Recognizing the strand edges of a YncE family protein

The exposed edge of a β-strand poses a double problem for a binder. Its backbone amides and carbonyls need hydrogen-bond partners at the right spacing, while the side chains beside them form an uneven surface of polar and nonpolar groups. This site on a YncE family protein from Bacillus atrophaeus presented such edges to a 71-residue minibinder. The structures were all modelled, and every effect on binding was judged from a prediction model's assessment of the interface, with nothing measured.

Target sequence: MNRTSNTVSEYIPAGAAPLGIAITPNGKLIYICNSGENSVSVIRTENNSELTKIQVGAVPYSIVITPNGNFAYVANQQSSNVYVINTQTNAVIKIIPVGLLPSGLDVSPDGQSVYVVNTNSNNISIIDTSTKTILQNVDTGQNPLWTDSYSER

Starting binder sequence: MKIKKYENEEYIEFEAEWKKGNKKYRIFYRKYKDGKPYQRSDPEDDFTEEEYKEIEKFLEEAQKEFKKLLQ

A model of the two together, with the target as the first chain:
């Protein structure tokens, strides 16, 4: 990803869980993973200006925002955790250990669960968004999403 | 609220800390000389829902103070 103000590389994610970029439901803020510098950029859509960068874990790869817009979840592939960001303050409020190489994220329509595909642990972590803790890890066998295609697995 | 200030040739940085008993939460706001802002947070503990509400209020207050001190 370019950090320059002149160019933003765009990703065309498929499905409901775009990789590396997320927009708040009110359309005012865009969050972009900067995997090469372990940060997330927060962009104001009104004027395309960067409000701030947020320090996250190693190699942020995927990000989702809860349907009410209040929290962003960032999967950090090389630190095997998920950072929880409060979108009103852009502060990290929780760091949740998950499995190895978390690559895919999705959030349930009611906003109560975040699903984390841990590609190198062959499982999915399910996070309760109210407590921000792991409810369970569900074995998926050998075929997590990252090897064949995006989030359809 | 107690705010620590750090400054060198590259950036100015403010730090604020929320404490309750043995639990801590810290936020750092850095502004580089080229104008780029950078924020870091250390959620060093597991917090209850009530503590998260206190931290959210703390964060709003801290960020107001950071902006005031930058001007």
């Amino acid at each position: 990803m370019n950090r320059t103000s002149n160019t933003v590389s765009e990703y065309i994610p498929a499905g409901a869980a775009p990789l590396g970029i997320a927009i708040t439901p009110n359309g005012k803020l865009i969050y972009i993973c900067n995997s090469g510098e372990n940060s997330v950029s927060v962009i104001r859509t009104e004027n395309n200006s960067e409000l701030t960068k947020i320090q996250v874990g190693a190699v942020p790869y995927s990000i989702v925002i809860t349907p009410n817009g209040n929290f962003a979840y960032v999967a950090n592939q090389q630190s095997s955790n998920v950072y929880v960001i409060n979108t009103q303050t852009n502060a990290v409020i929780k760091i949740i250990p998950v499995g190895l190489l978390p690559s895919g994220l999705d959030v349930s329509p009611d906003g109560q669960s975040v699903y984390v595909v841990n590609t190198n642990s062959n499982n999915i972590s399910i996070i309760d968004t109210s407590t921000k803790t792991i409810l369970q890890n569900v074995d998926t066998g050998q075929n997590p999403l990252w090897t064949d295609s995006y989030s359809e697995r | 609220m107690k705010i620590k200030k750090y400054e060198n040739e590259e950036y100015i940085e403010f730090e604020a800390e929320w404490k309750k008993g043995n639990k801590k939460y810290r936020i750092f706001y850095r502004k580089y000389k080229d104008g780029k802002p950078y924020q870091r947070s250390d959620p060093e503990d597991d917090f209850t829902e009530e503590e998260y509400k206190e931290i959210e209020k703390f964060l709003e207050e801290a960020q107001k103070e950071f902006k005031k001190l930058l001007q």

In the starting model, the binder's fourth strand paired with the target backbone at K53 and Q55. Its third strand, its helix and the loop after the fourth strand approached a second target stretch, running from N86 to I95.

The first trial changed S41A in the binder's fourth strand, where the serine lay against target V92 and hydrogen-bonded to its backbone. Predicted binding was reduced. Alanine kept the packing but lost the hydrogen bond, suggesting that the small hydroxyl was a useful partner for the exposed backbone.

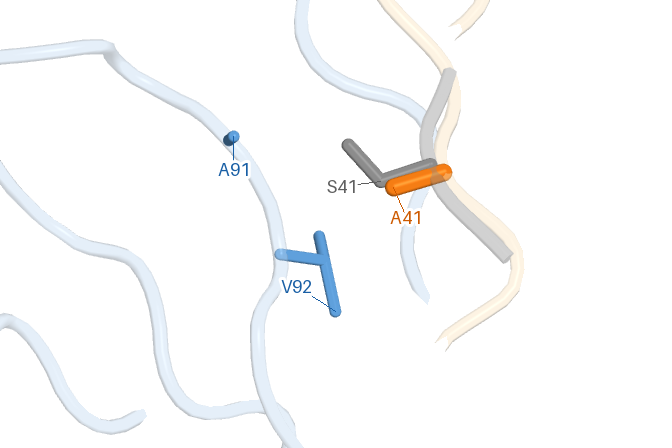
S41A beside target A91 and V92, with the old side chain in gray, the new one in orange and target residues in blue. The close-ups each come from a single predicted structure, whose polar contacts are dashed; the text counts only contacts that most of the models share.

Trial 2 made the change F47D in a binder loop, replacing a ring that only grazed target I93. The variant ranked worse. Aspartate found no lasting contact, and binder Q63 lost its hydrogen bond to the backbone of target T89, although binder Q39 gained packing on target N90. The ring may have supported the binder's own fold in a way that a small charged group could not.

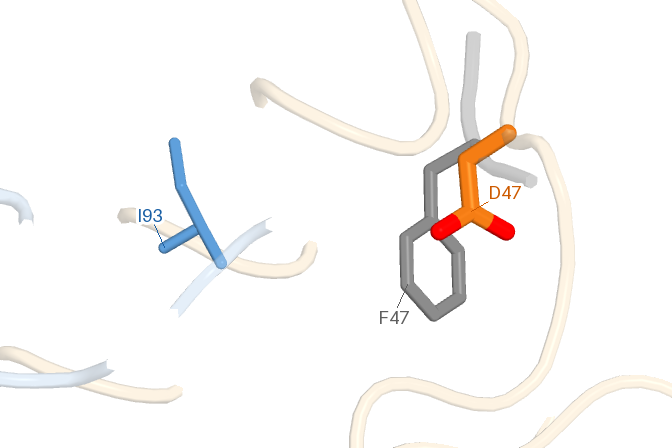
F47D near target I93.

In trial 3, R40L replaced a fourth-strand arginine that rested on target Q55. By the model, this design was less likely to bind. Leucine still met Q55, but binder P37 lost its packing on target T52 and binder Y38 its hydrogen bond to Q55. The branched side chain perhaps disturbed how the strand lay.

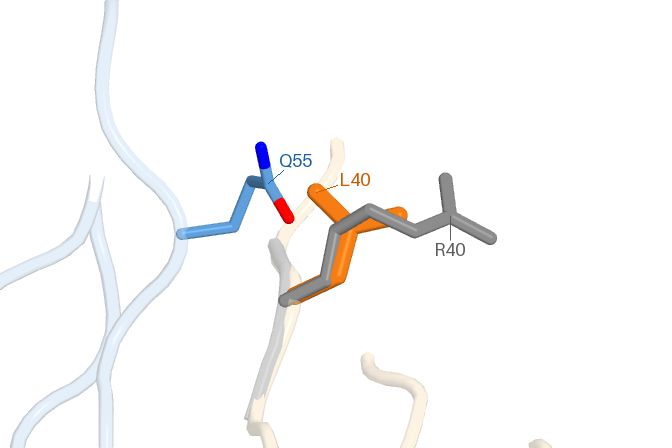
R40L beside target Q55.

Trial 4 tested Q39I. This binder glutamine paired through its backbone with target K53 and Q55 and also hydrogen-bonded to the backbone of T89 and N90. The change was predicted to strengthen binding and was carried forward. Isoleucine preserved the strand pairing and packed on target T52 and N90, while binder I27 gained contact with target A91. Hydrogen bonds were lost here and at binder Y38 and Q63, so nonpolar filling between the two target stretches, by a residue well suited to strands, apparently outweighed them.

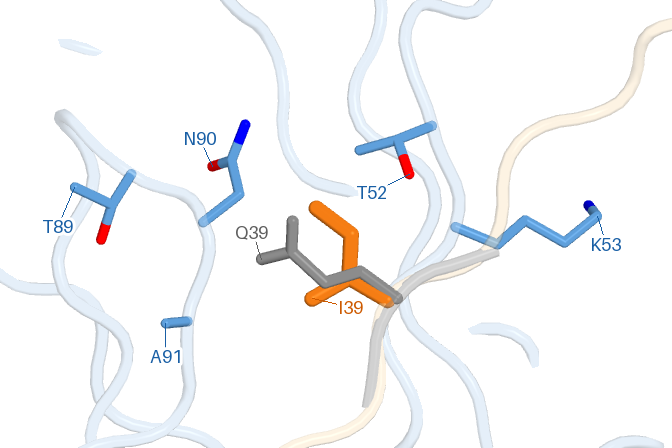
Q39I among target T52, K53, T89, N90 and A91.

Trial 5 introduced P43K at a binder loop proline that lay across target V92, I93, K94 and I95. The design ranked far worse, and the model could not place it with confidence. Proline offers a compact nonpolar ring and restrains the backbone. A flexible lysine probably sacrificed both advantages while bringing positive charge near target K94.

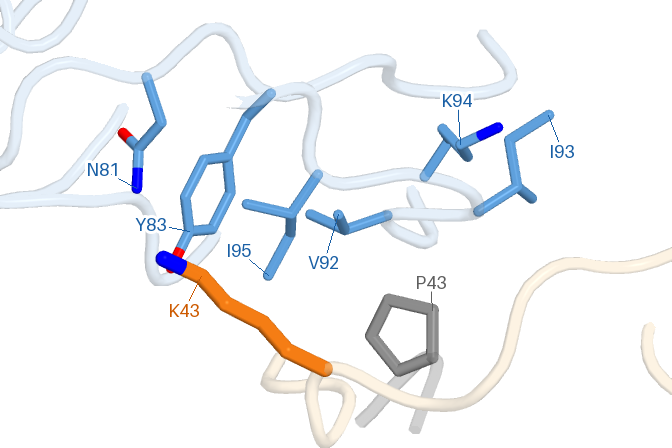
P43K laid onto the earlier design's pose, with target N81, Y83 and V92 through I95.

In trial 6, I27F enlarged a third-strand side chain that touched target A91. Predicted binding was essentially unchanged, and isoleucine stayed. Phenylalanine met the same alanine, and binder Q63 regained its hydrogen bond to the target T89 backbone. The small methyl group of A91 seemed to offer a larger ring little more to cover.

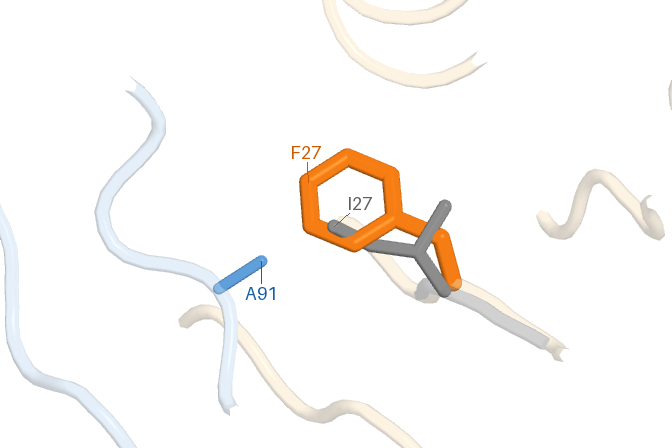
I27F beside target A91.

Trial 7 made Y38L, at a fourth-strand tyrosine lying against target K53 and Q55. Predicted affinity was higher, making this the best design so far. Leucine kept both contacts and also reached target I54. Binder K36 gained packing on target E50 and binder Q63 bonded to the T89 backbone, while binder I27 left A91. A branched aliphatic group likely fitted the carbon-rich parts of this strand better than a flat ring.

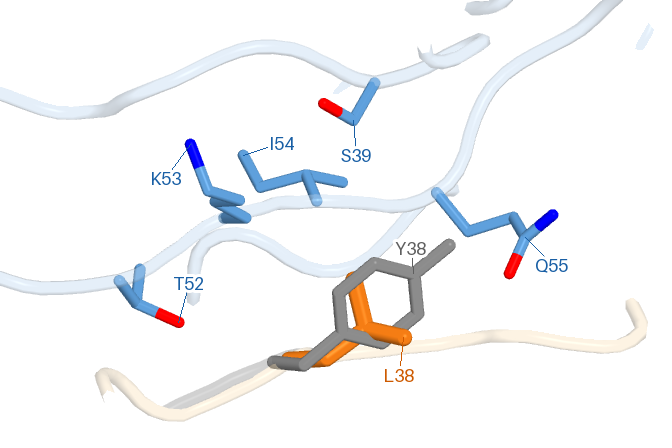
Y38L with target S39 and T52 through Q55.

Trial 8 combined L38Y and I39V. Besides the leucine's contacts with target K53, I54 and Q55, this involved the isoleucine's packing on T52 and N90. The pair ranked worse. Tyrosine no longer reached I54 and the shorter valine missed N90, although the backbone pairing survived. Undoing the previous change could have accounted for the decline, so the cost of valine itself remained uncertain.

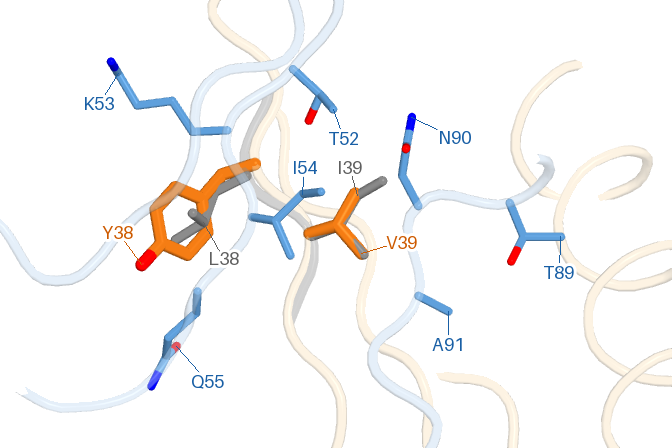
L38Y and I39V with target T52 through Q55, T89, N90 and A91.

Trial 9 placed E56F in the binder's helix, where glutamate made only glancing contact with target F71 and N86. The ranking hardly moved, and the change was not kept. Phenylalanine packed on target F71 and I93, binder Y52 gained a hydrogen bond to the I93 backbone, and binder I27 returned to A91. These plausible additions did not explain the flat result.

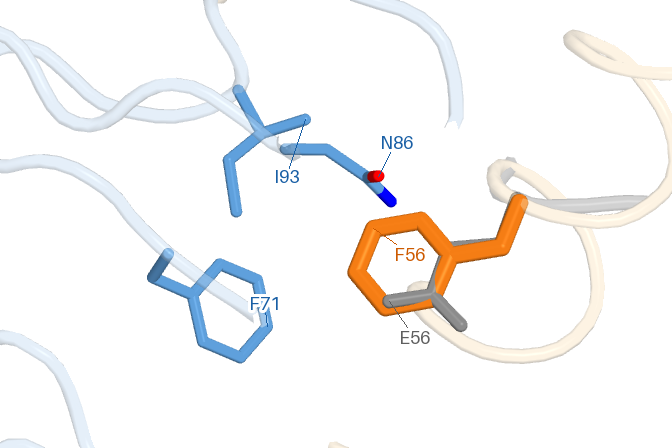
E56F near target F71, N86 and I93.

Trial 10 changed Y25H in the binder's third strand. The tyrosine had packed on target V92 and hydrogen-bonded to its backbone. Predicted binding was sharply reduced, and no reliable arrangement of the complex emerged. Histidine's smaller, more polar ring may have been a poor substitute beside the nonpolar target residues A91, V92 and I93.

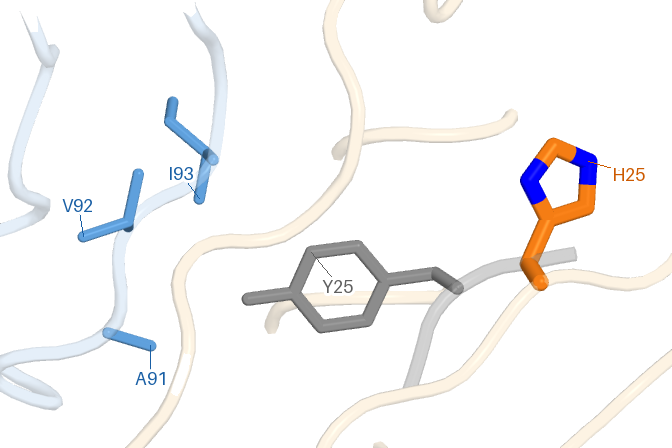
Y25H laid onto the earlier design's pose, with target A91, V92 and I93.

In trial 11, R40S shortened the binder side chain resting on target Q55. The variant ranked about the same, and arginine was retained. Serine still touched Q55, though binder P43 lost contact with target V92. Arginine's length and charge thus appeared dispensable, and their loss was unlikely to explain the earlier result with leucine.

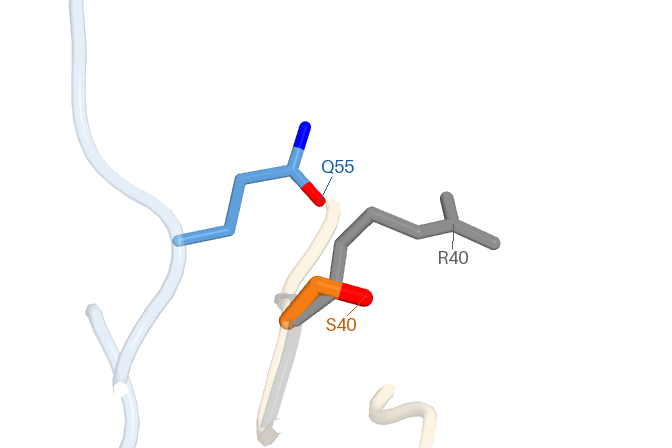
R40S beside target Q55.

Trial 12 paired Y25F with P37T. The tyrosine contacted target V92 and its backbone, while the proline packed on target T52 and made backbone hydrogen bonds with T52 and K53. Predicted binding was improved, and both changes were carried forward. Threonine kept those bonds and added others to T52 and the backbone of target L51. Phenylalanine gave up V92 and packed on I93. Elsewhere, binder I27 regained A91, while the K36 contact with target E50 and the Q63 bond to target T89 disappeared.

Unlike proline, threonine has both a backbone NH and a hydroxyl, which plausibly suited the strand edge. Neither change was tested alone, so the credit could not be divided. Alongside the histidine result, however, the trial suggested that a large hydrophobic ring mattered more at binder position 25 than a hydrogen bond.

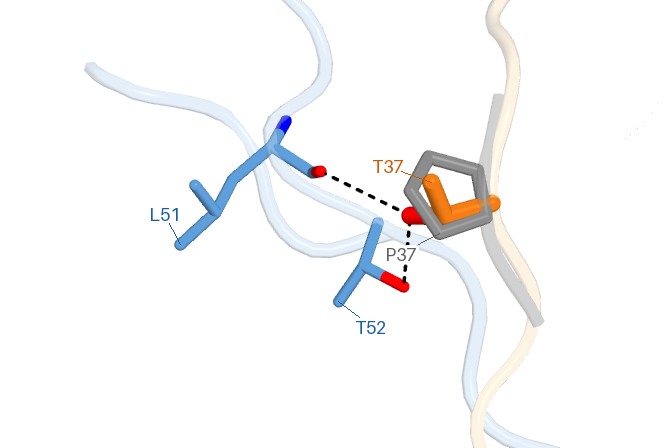
P37T beside target L51 and T52.

Trial 13 introduced T37E and L38D together. Threonine had hydrogen-bonded along target L51 to K53, and leucine had covered K53 to Q55. The pair was predicted to weaken binding. Glutamate kept the backbone bonds to T52 and K53 but lost threonine's additional ones, and aspartate touched only K53. New contacts between binder Q63 and target T89 did not compensate. Despite the nearby target lysine, this edge seemed to favor close fit over negative charge, though either change could have been responsible.

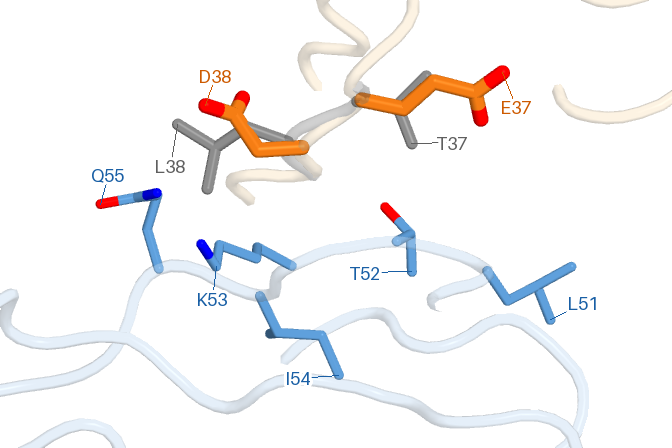
T37E and L38D along target L51 through Q55.

Trial 14 combined S41H with Q63P in the helix. These binder residues had hydrogen-bonded to the target backbone at V92 and Q88, respectively. Predicted affinity was much lower, and the binder shifted on the target. Histidine packed on and hydrogen-bonded to target Y83, while proline only brushed A91. Binder E44 and E56 found new contacts, but F25, I27 and L38 lost theirs with target I93, A91 and I54. Extra bulk at position 41, a proline disrupting the helix, or both could have displaced the binder.

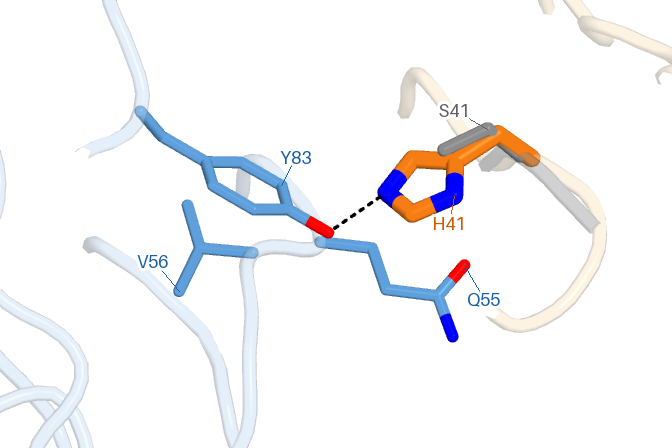
S41H with the old binder laid onto the new pose, near target Q55, V56 and Y83.

Trial 15 returned to R40S, now in the design carrying F25 and T37, where arginine still lay on target Q55. Predicted binding stayed level, and the change was not adopted. Serine preserved the contact with no losses elsewhere, again suggesting that a small polar residue sufficed.

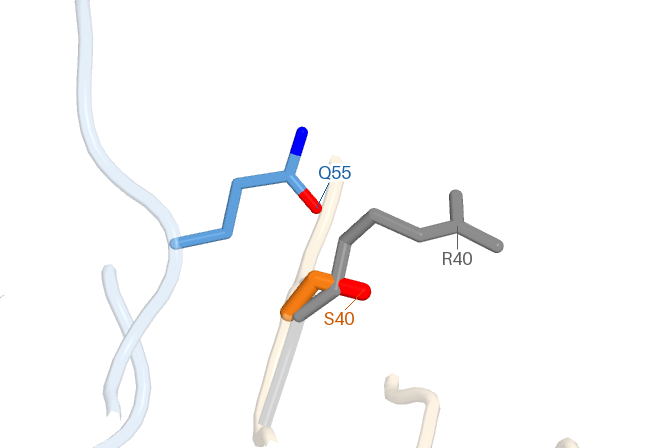
R40S next to target Q55.

Trial 16 revisited E56F, with the binder glutamate now just skimming target N86. By the model, the variant was about as likely to bind as the best design so far, which stood. The ring again lay on target F71 and I93. Covering that patch seemed to add little, for reasons the contacts did not reveal.

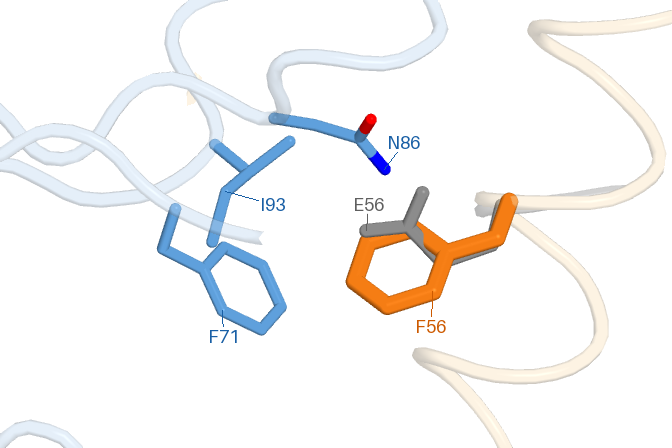
E56F with target F71, N86 and I93.

Trial 17 made I27V and L59K. The isoleucine touched target A91, and the helix leucine packed on T89 and A91. The design ranked far worse, and its position on the target could not be predicted reliably. Shortening one side chain and charging the other probably broke up their shared nonpolar cover over A91, but the two effects were not separated.

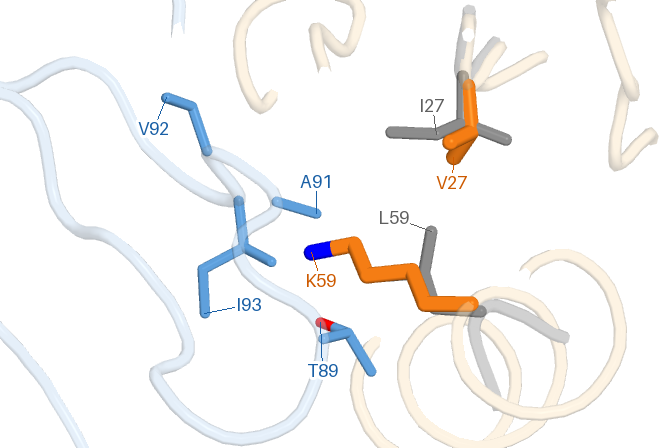
I27V and L59K laid onto the earlier design's pose, with target T89, A91, V92 and I93.

In trial 18, F47Y added a hydroxyl to a binder loop ring with no persistent target contact. Predicted affinity was similar, and phenylalanine remained. Tyrosine did not engage the target either, and binder I27 lost contact with A91. Tolerance of tyrosine but not aspartate was consistent with an aromatic ring supporting the binder itself.

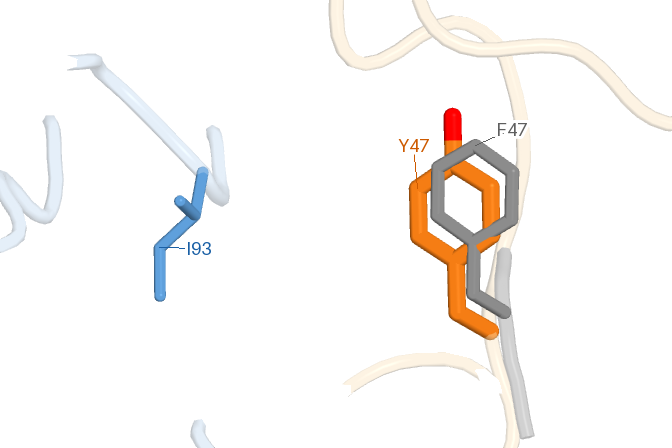
F47Y near target I93.

Trial 19 tested I12V in the binder's second strand, at a residue that made no regular contact with the target. Predicted binding was about unchanged, and the change was not kept. Valine also stayed clear of the target, so this conservative trimming probably left the binding surface undisturbed.

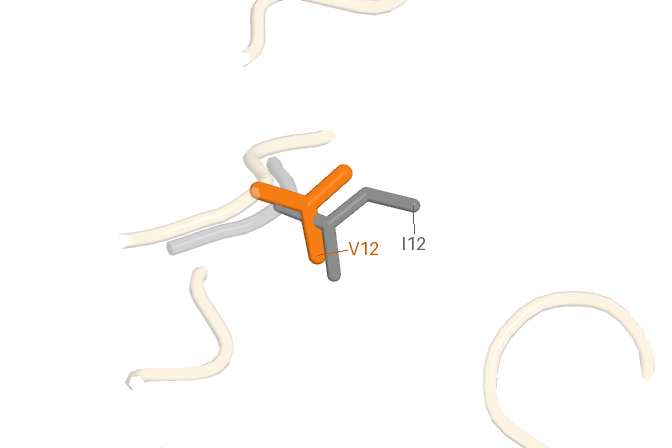
I12V, with no target residue close enough to be drawn.

The best design overall was the one from trial 12, carrying Y25F, P37T, Y38L and Q39I. It ranked far better than the starting design, and its interface was predicted with confidence.

Final binder sequence: MKIKKYENEEYIEFEAEWKKGNKKFRIFYRKYKDGKTLIRSDPEDDFTEEEYKEIEKFLEEAQKEFKKLLQ

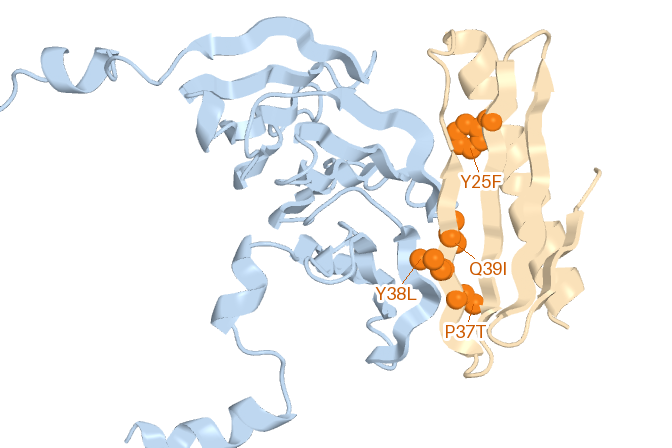
The final complex, with the target in pale blue, the binder in pale orange and side chains that differ from the start as orange spheres.

For this target, the predictions favored a binder strand paired with the backbone at K53 and Q55 and fitted with suitable side chains. These were leucine at binder position 38 to reach target I54, isoleucine at 39 to span T52 and N90, and serine at 41 to bond to the V92 backbone. Threonine at 37, bonding to target L51 and T52, was favored in combination with phenylalanine at 25. Along target T89 to I95, the preferred surface was largely nonpolar, with binder F25 and Y52 on I93, I27 and L59 on A91, and P43 across V92, I93 and I95.

The predictions disfavored histidine at binder position 25, leucine at 40, alanine at 41, lysine at 43 and aspartate at 47. They also disfavored the pairs L38Y with I39V, T37E with L38D, S41H with Q63P, and I27V with L59K. Serine at 40, tyrosine at 47, valine at 12 and phenylalanine at 27 or 56 were tolerated without predicted benefit. Overall, the model preferred compact polar groups where the target's backbone needed a partner and well-fitted nonpolar side chains around them.